User: The target is a DUF7734 domain-containing protein from an unclassified Synechococcus, possibly just one domain of it. Where does this minibinder sit on it?

Target sequence: MVSELLDRLEEISRSRPDRVLRLTGDLPGDSGMEPFELLIFRGFSSSVSHPTGFDPDQPALPESARLEAAELLQGPLNPAAEQRLAGPMEPQLLLDPARWG

Starting binder: PRILRPLRVIFQLDPNDPDAAKFLVEIVELEPGFSAVLPDGTEVVLPFKEPVSKERRQDGLDAFKVAIQKLLYLYEQRRRAQ

Structure prediction before any mutation:
Amino acid sequence: MVSELLDRLEEISRSRPDRVLRLTGDLPGDSGMEPFELLIFRGFSSSVSHPTGFDPDQPALPESARLEAAELLQGPLNPAAEQRLAGPMEPQLLLDPARWG
Amino acid sequence: PRILRPLRVIFQLDPNDPDAAKFLVEIVELEPGFSAVLPDGTEVVLPFKEPVSKERRQDGLDAFKVAIQKLLYLYEQRRRAQ
Repeated sequence: MVSELLDRLEEISRSRPDRVLRLTGDLPGDSGMEPFELLIFRGFSSSVSHPTGFDPDQPALPESARLEAAELLQGPLNPAAEQRLAGPMEPQLLLDPARWG
Repeated sequence: PRILRPLRVIFQLDPNDPDAAKFLVEIVELEPGFSAVLPDGTEVVLPFKEPVSKERRQDGLDAFKVAIQKLLYLYEQRRRAQ
């Protein structure tokens, strides 16, 4: 389940404050599936494709989201010069903390 | 322990280029979480699901700043592409 995967990835992210995890894929929008980008850093998830209004009861991604890829980037992120350390790869592979380097 | 007043943060879009764009963003602590309004009017929120320690709150602020930095970078790239 998407929410369970995110919770587990956030837990690993808390132990690796030197890594930014970028998740990409698609989620349902008004006109069909549309791309998303989510950043996980120090155990917190932030959407940079669909910034949300305040609602602490809503998950960062719907269960209908299709997670296509994960990338590990050097943290904290410099968007002008992102340093990719691993990926793109299947997000479930990063449930192994050893893969975070 | 919450931030009771807004934080004013200057975001340098490329720390290796002193001529790169800079943005002043006001980050407001909400109960629970953080919010900010970007130059294009977009509201960005990082909600907390539960009360957090001071250390975890700082991690949340740092994570929120990373998201804002990325969003501002994307905003500037769109603006320059006009």

Reply: It covers a patch of strands and loops with a helix at the edge. There the target offers nonpolar side chains, including L39, F41, F44, V48, P51, F54 and P79, alongside charged ones such as D7, E10, R22, E37, R42 and E82. The binder meets them mainly with its helix and fourth strand. Every structure and outcome here is computed, and no affinity is measured. Each swap is made on the template, the best design so far, and compared with it.

User: Will S35I let the binder engage the target more strongly?

Reply: No, about as strongly, by the prediction. Position 35 lies in the binder's third strand, where neither serine nor the greasier isoleucine keeps in contact with the target. Elsewhere, binder P32 picks up target P56 and binder D62 settles closer against target R42, without evident benefit. The template stays as it is.

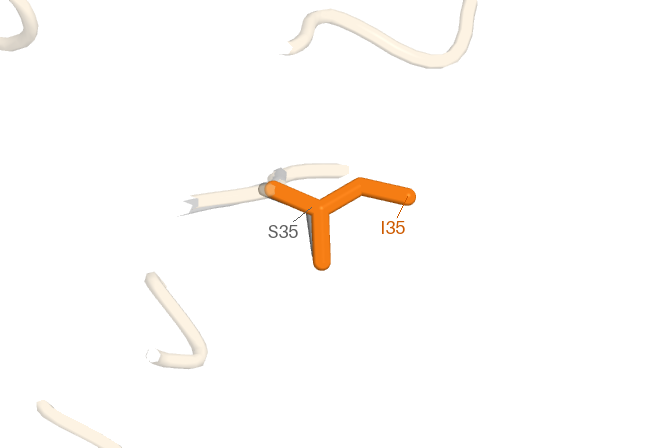
Binder swap S35I, with no target residue near enough to draw; close-ups show the old side chain in gray, the new in orange and any target residues in blue. Dashes in these pictures mark polar contacts in a single prediction; the text counts only contacts that most of the models share.

User: Is binding gained or reduced with Q58E?

Reply: Neither; predicted binding is essentially unchanged. The swap adds a negative charge to the binder's helix, but glutamate, like glutamine, finds no lasting partner on the target. Binder D62 again leans against target R42. The template keeps Q58.

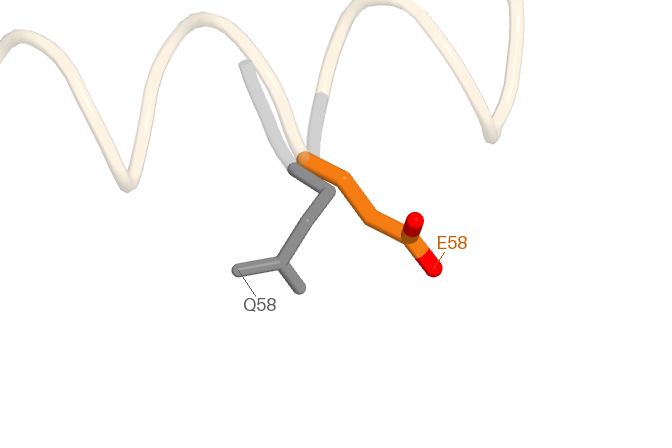
Binder swap Q58E, with no target residue close enough to appear.

User: What happens to binding in the P32G variant?

Reply: It is predicted to go up. Proline in this binder loop rests against target F54, whereas glycine only grazes it. Meanwhile binder K49, already paired with target D7, adds a salt bridge to target E10. One possible reading is that removing proline's backbone constraint lets the binder settle more favorably. P32G joins the template.

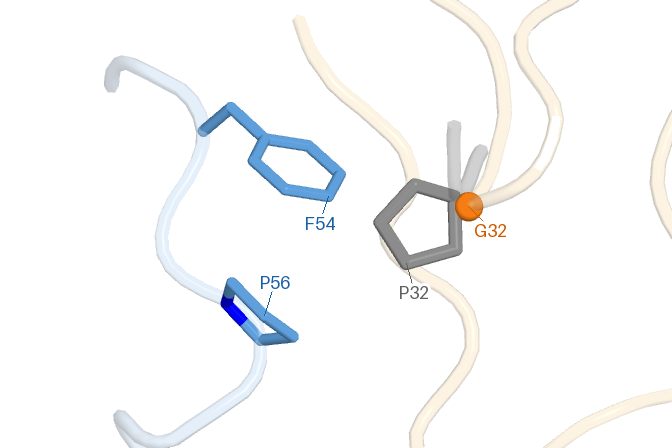
Binder swap P32G beside target F54 and P56.

User: Evaluate D62S: better binder, worse binder, or equivalent?

Reply: Equivalent, as modelled. Aspartate on the binder's helix forms a salt bridge with target R42, while neutral serine simply lies against it. Binder D59, a turn away, gains a salt bridge to that arginine in this model, which may compensate. Binder L71 also loses touch with target P51. D62 stays.

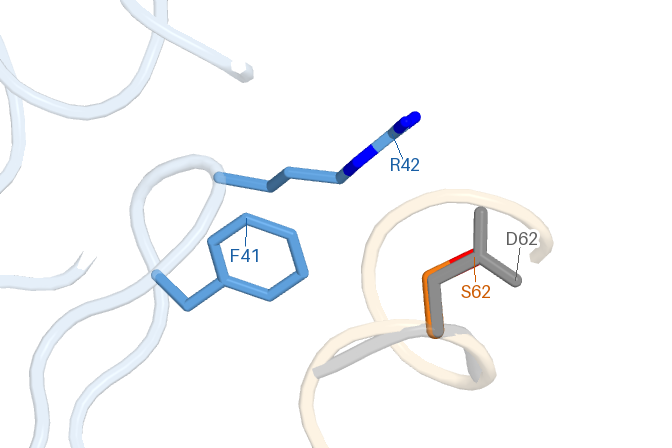
Binder swap D62S with target F41 and R42.

User: Will V45I make the binder hold the target more tightly?

Reply: No, it is expected to hold about as tightly. Valine in the binder's fourth strand lies against target G53 and F54. Isoleucine, similarly branched and nonpolar, keeps both, and its backbone hydrogen-bonds to target T52. However, binder P47 loses target P56 and binder L71 loses target P51, so the changes may cancel. The swap is not carried forward.

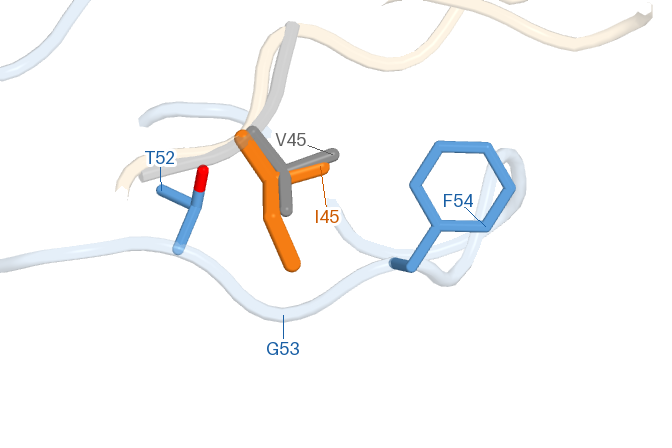
Binder swap V45I next to target T52, G53 and F54.

User: Does K70M gain binding or reduce it?

Reply: Neither, according to the prediction. Lysine on the binder's helix lays its hydrocarbon stem against target L39, V48 and P79. Its charged tip pairs with target E37 and E82, but also sits near the like charge of target R22. Methionine keeps the nonpolar contacts and drops both attraction and repulsion, suggesting that the charge is dispensable.

The binder's fourth strand also shifts its contacts: V45 gains a backbone hydrogen bond to target T52, while T42 and V44 leave target P51 and P47 leaves target P56. The template retains lysine.

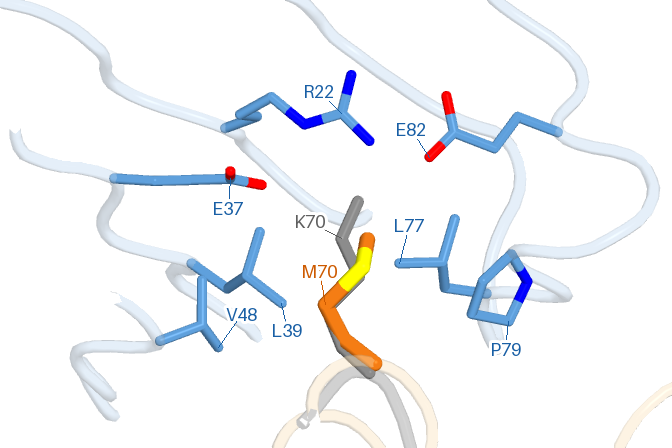
Binder swap K70M among target R22, E37, L39, V48, L77, P79 and E82.

User: What happens to binding with K70W?

Reply: The prediction is that it goes down. Tryptophan keeps lysine's contacts with target L39, V48 and P79, reaches target L77 and hydrogen-bonds to target E37. The salt bridges disappear and the fourth strand's contacts shift much as with methionine, so those losses alone do not explain the drop. Perhaps the broad, rigid double ring fits poorly despite touching more of the target. K70 stays.

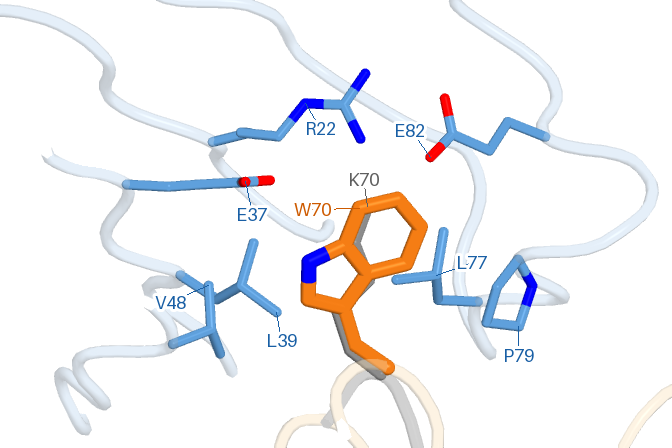
Binder swap K70W, shown with target R22, E37, L39, V48, L77, P79 and E82.

User: Evaluate K70Y: better, worse, or equivalent?

Reply: Equivalent in predicted binding. Tyrosine lies against target L39, V48, L77 and P79, and replaces lysine's salt bridges with hydrogen bonds to target R22 and E37. Its hydroxyl can both donate and accept, which suits a spot holding opposite charges, and the site evidently has room for a single ring. Binder V45 again bonds to target T52, while binder T42, V44 and L71 lose target P51. The template is unchanged.

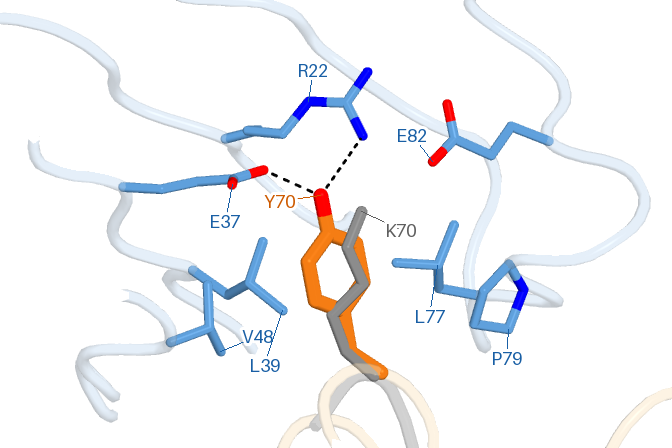
Binder swap K70Y surrounded by target R22, E37, L39, V48, L77, P79 and E82.

User: Will G32A let the binder engage the target more strongly?

Reply: No, about as strongly in the model. Alanine's methyl group restores the contact with target F54 that glycine scarcely makes, to no apparent advantage or cost. This suggests that the earlier gain owes more to removing proline from the binder loop than to glycine itself or to backing away from F54. G32 remains.

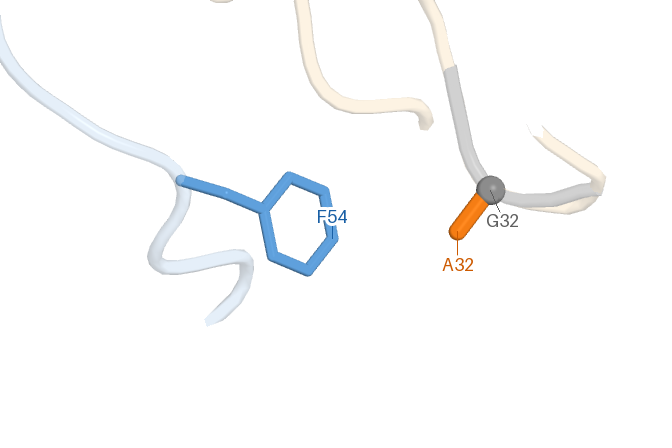
Binder swap G32A beside target F54.

User: Is binding gained or reduced with L74N?

Reply: Neither; it is computed to be about the same. Leucine on the binder's helix only brushes target V48, and polar asparagine does likewise, so there is probably little hydrophobic contact to lose. Binder L71 slips away from target P51 without a clear penalty. The template keeps leucine.

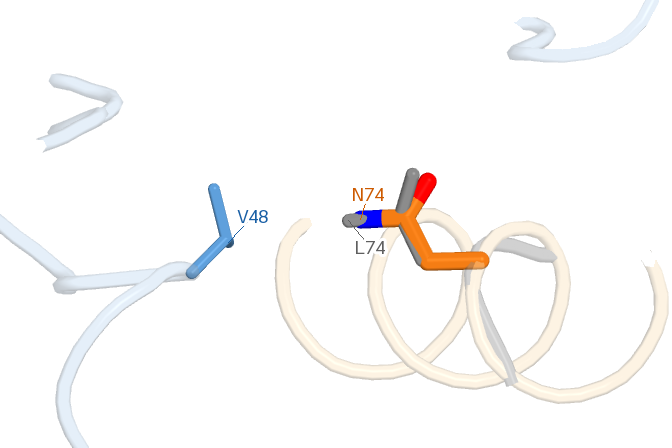
Binder swap L74N near target V48.

User: What happens to binding in the Y73F variant?

Reply: It likely stays put, going by the prediction. Tyrosine on the binder's helix rests against target P79 and A80, and phenylalanine does the same. Aromatic rings sit well on proline, and the hydroxyl appears unnecessary. Binder L71 again loses target P51. Y73 is retained.

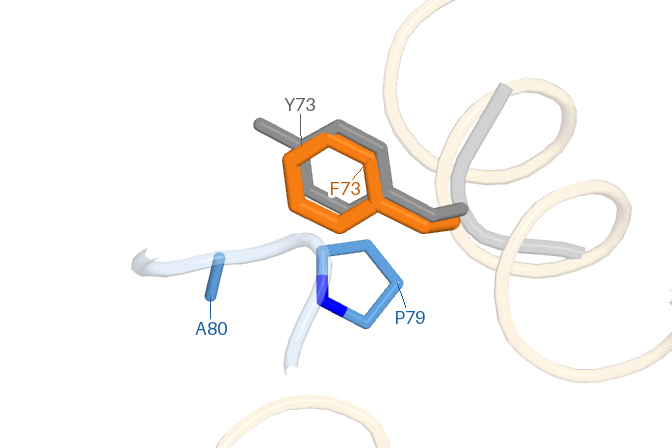
Binder swap Y73F against target P79 and A80.

User: Evaluate P1S: better binder, worse binder, or equivalent?

Reply: A better binder, as predicted. This is the binder's first residue, in a loop, and neither proline nor serine has a persistent contact with the target. No contacts change elsewhere either, so they leave the gain unexplained. P1S joins P32G in the template.

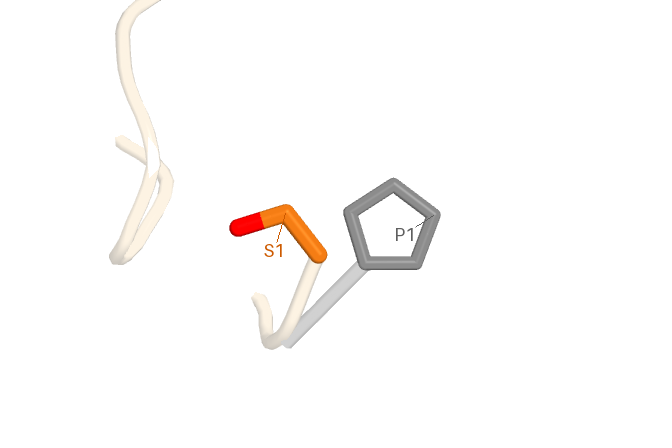
Binder swap P1S, with no target residue within drawing range.

User: Will V37R help the binder engage more strongly?

Reply: No, the modelled strength is about the same. In the binder's third strand, neither valine nor the long, positively charged arginine engages the target. Binder P47 adds a contact with target D55, which brings no clear gain. The template keeps V37.

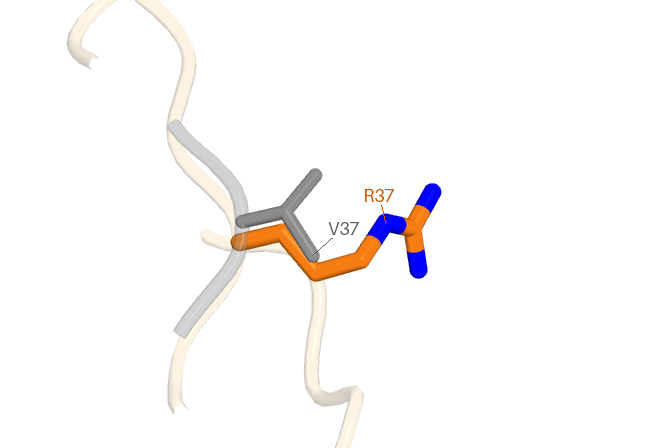
Binder swap V37R, with no target residue nearby to show.

User: Is binding gained or reduced with I10E?

Reply: Neither; the prediction hardly moves. A nonpolar side chain becomes an acidic one in the binder's first strand, and both stay clear of the interface. That probably accounts for the tolerance, though it says little about the stability of the binder's own fold. I10 stays.

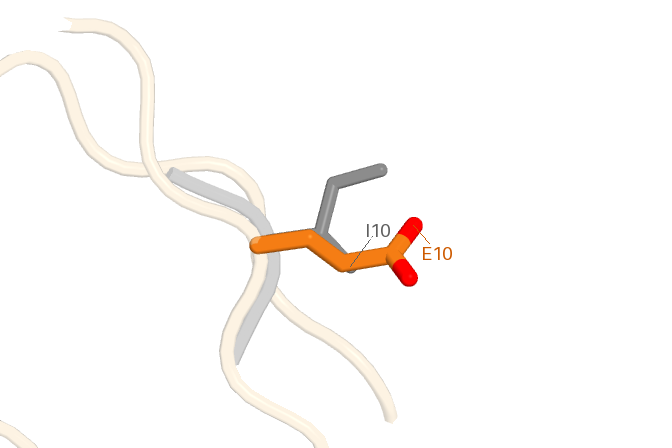
Binder swap I10E, too far from the target for any of its residues to be drawn.

User: What happens to binding with K70H?

Reply: It is expected to go down. Histidine hydrogen-bonds to target E37 and still meets target L39 and V48, but gives up lysine's salt bridges and its contact with target P79. Binder V45 gains the backbone bond to target T52, and binder P47 loses target P56.

Since methionine and tyrosine manage without salt bridges, the likelier problem is that this short, polar ring covers the nonpolar patch poorly. Reaching P79 cannot be the whole story, though, because tryptophan reaches it too. The template keeps K70.

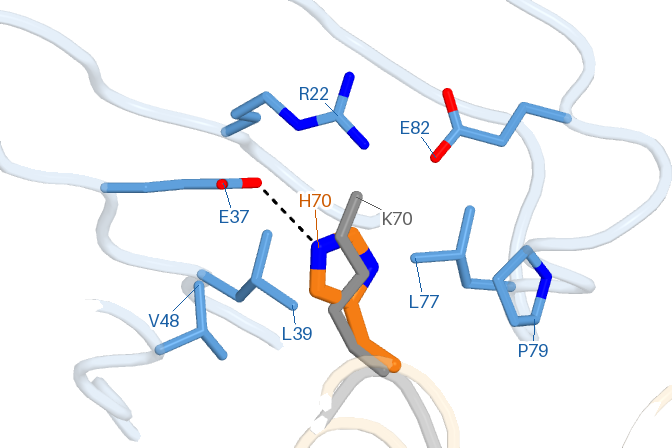
Binder swap K70H amid target R22, E37, L39, V48, L77, P79 and E82.

User: Evaluate L74F: better, worse, or equivalent?

Reply: Equivalent, by the computed result. The larger phenylalanine turns leucine's glancing touch on target V48 into a proper contact, but binder K70, one helical turn away, loses target L39. One nonpolar contact may simply be traded for another. L74 stays.

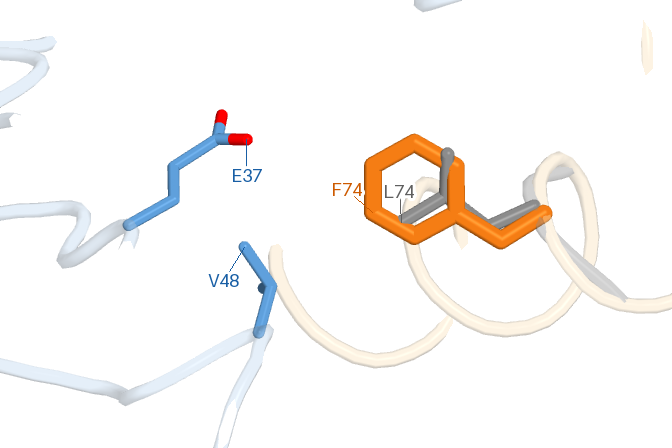
Binder swap L74F with target E37 and V48.

User: Which design is best overall?

Reply: The template carrying P1S and P32G. It is predicted to bind better than the starting design, and its interface is modelled with confidence.

Final binder: SRILRPLRVIFQLDPNDPDAAKFLVEIVELEGGFSAVLPDGTEVVLPFKEPVSKERRQDGLDAFKVAIQKLLYLYEQRRRAQ

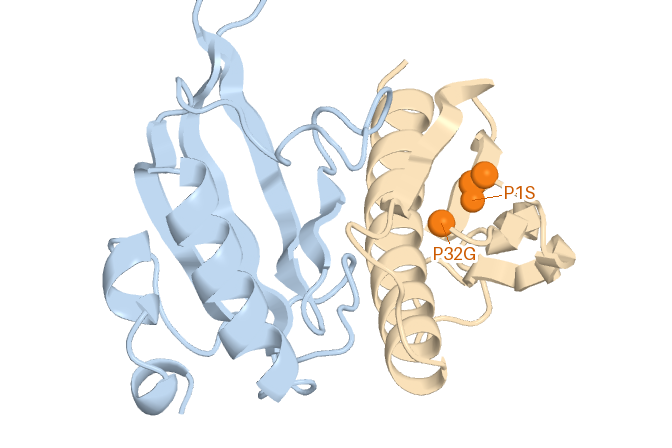
The whole final complex, with the target in pale blue, the binder in pale orange and side chains that differ from the start as orange spheres.

User: So what does this target want from a binder?

Reply: The predictions favor broad nonpolar coverage with complementary charges around it. On the binder's helix, A63 and V66 cover target F41, A63 also meets target F44, and V66 reaches target L77. Binder L46 and F48 add to the cover on F44, while binder T42, V44 and P47 lie along the target's loop from P51 to P56. Binder K49 pairs with target D7 and E10, and binder D59 and D62 with target R42. Of these binder positions only 62 is varied, and it tolerates serine, so the other preferences rest on the modelled structure alone.

Binder position 70 appears selective. The predictions favor a long side chain of moderate bulk spanning target L39, V48 and P79, with lysine, methionine and tyrosine doing about equally well. Either tyrosine or phenylalanine serves at binder position 73, over target P79 and A80, and position 74 accepts polar or nonpolar residues.

The predictions also favor glycine or alanine at binder position 32 and, for reasons the contacts do not reveal, serine at position 1. They argue against proline at either place, against tryptophan or histidine at 70, and against assuming that an extra contact will raise predicted affinity.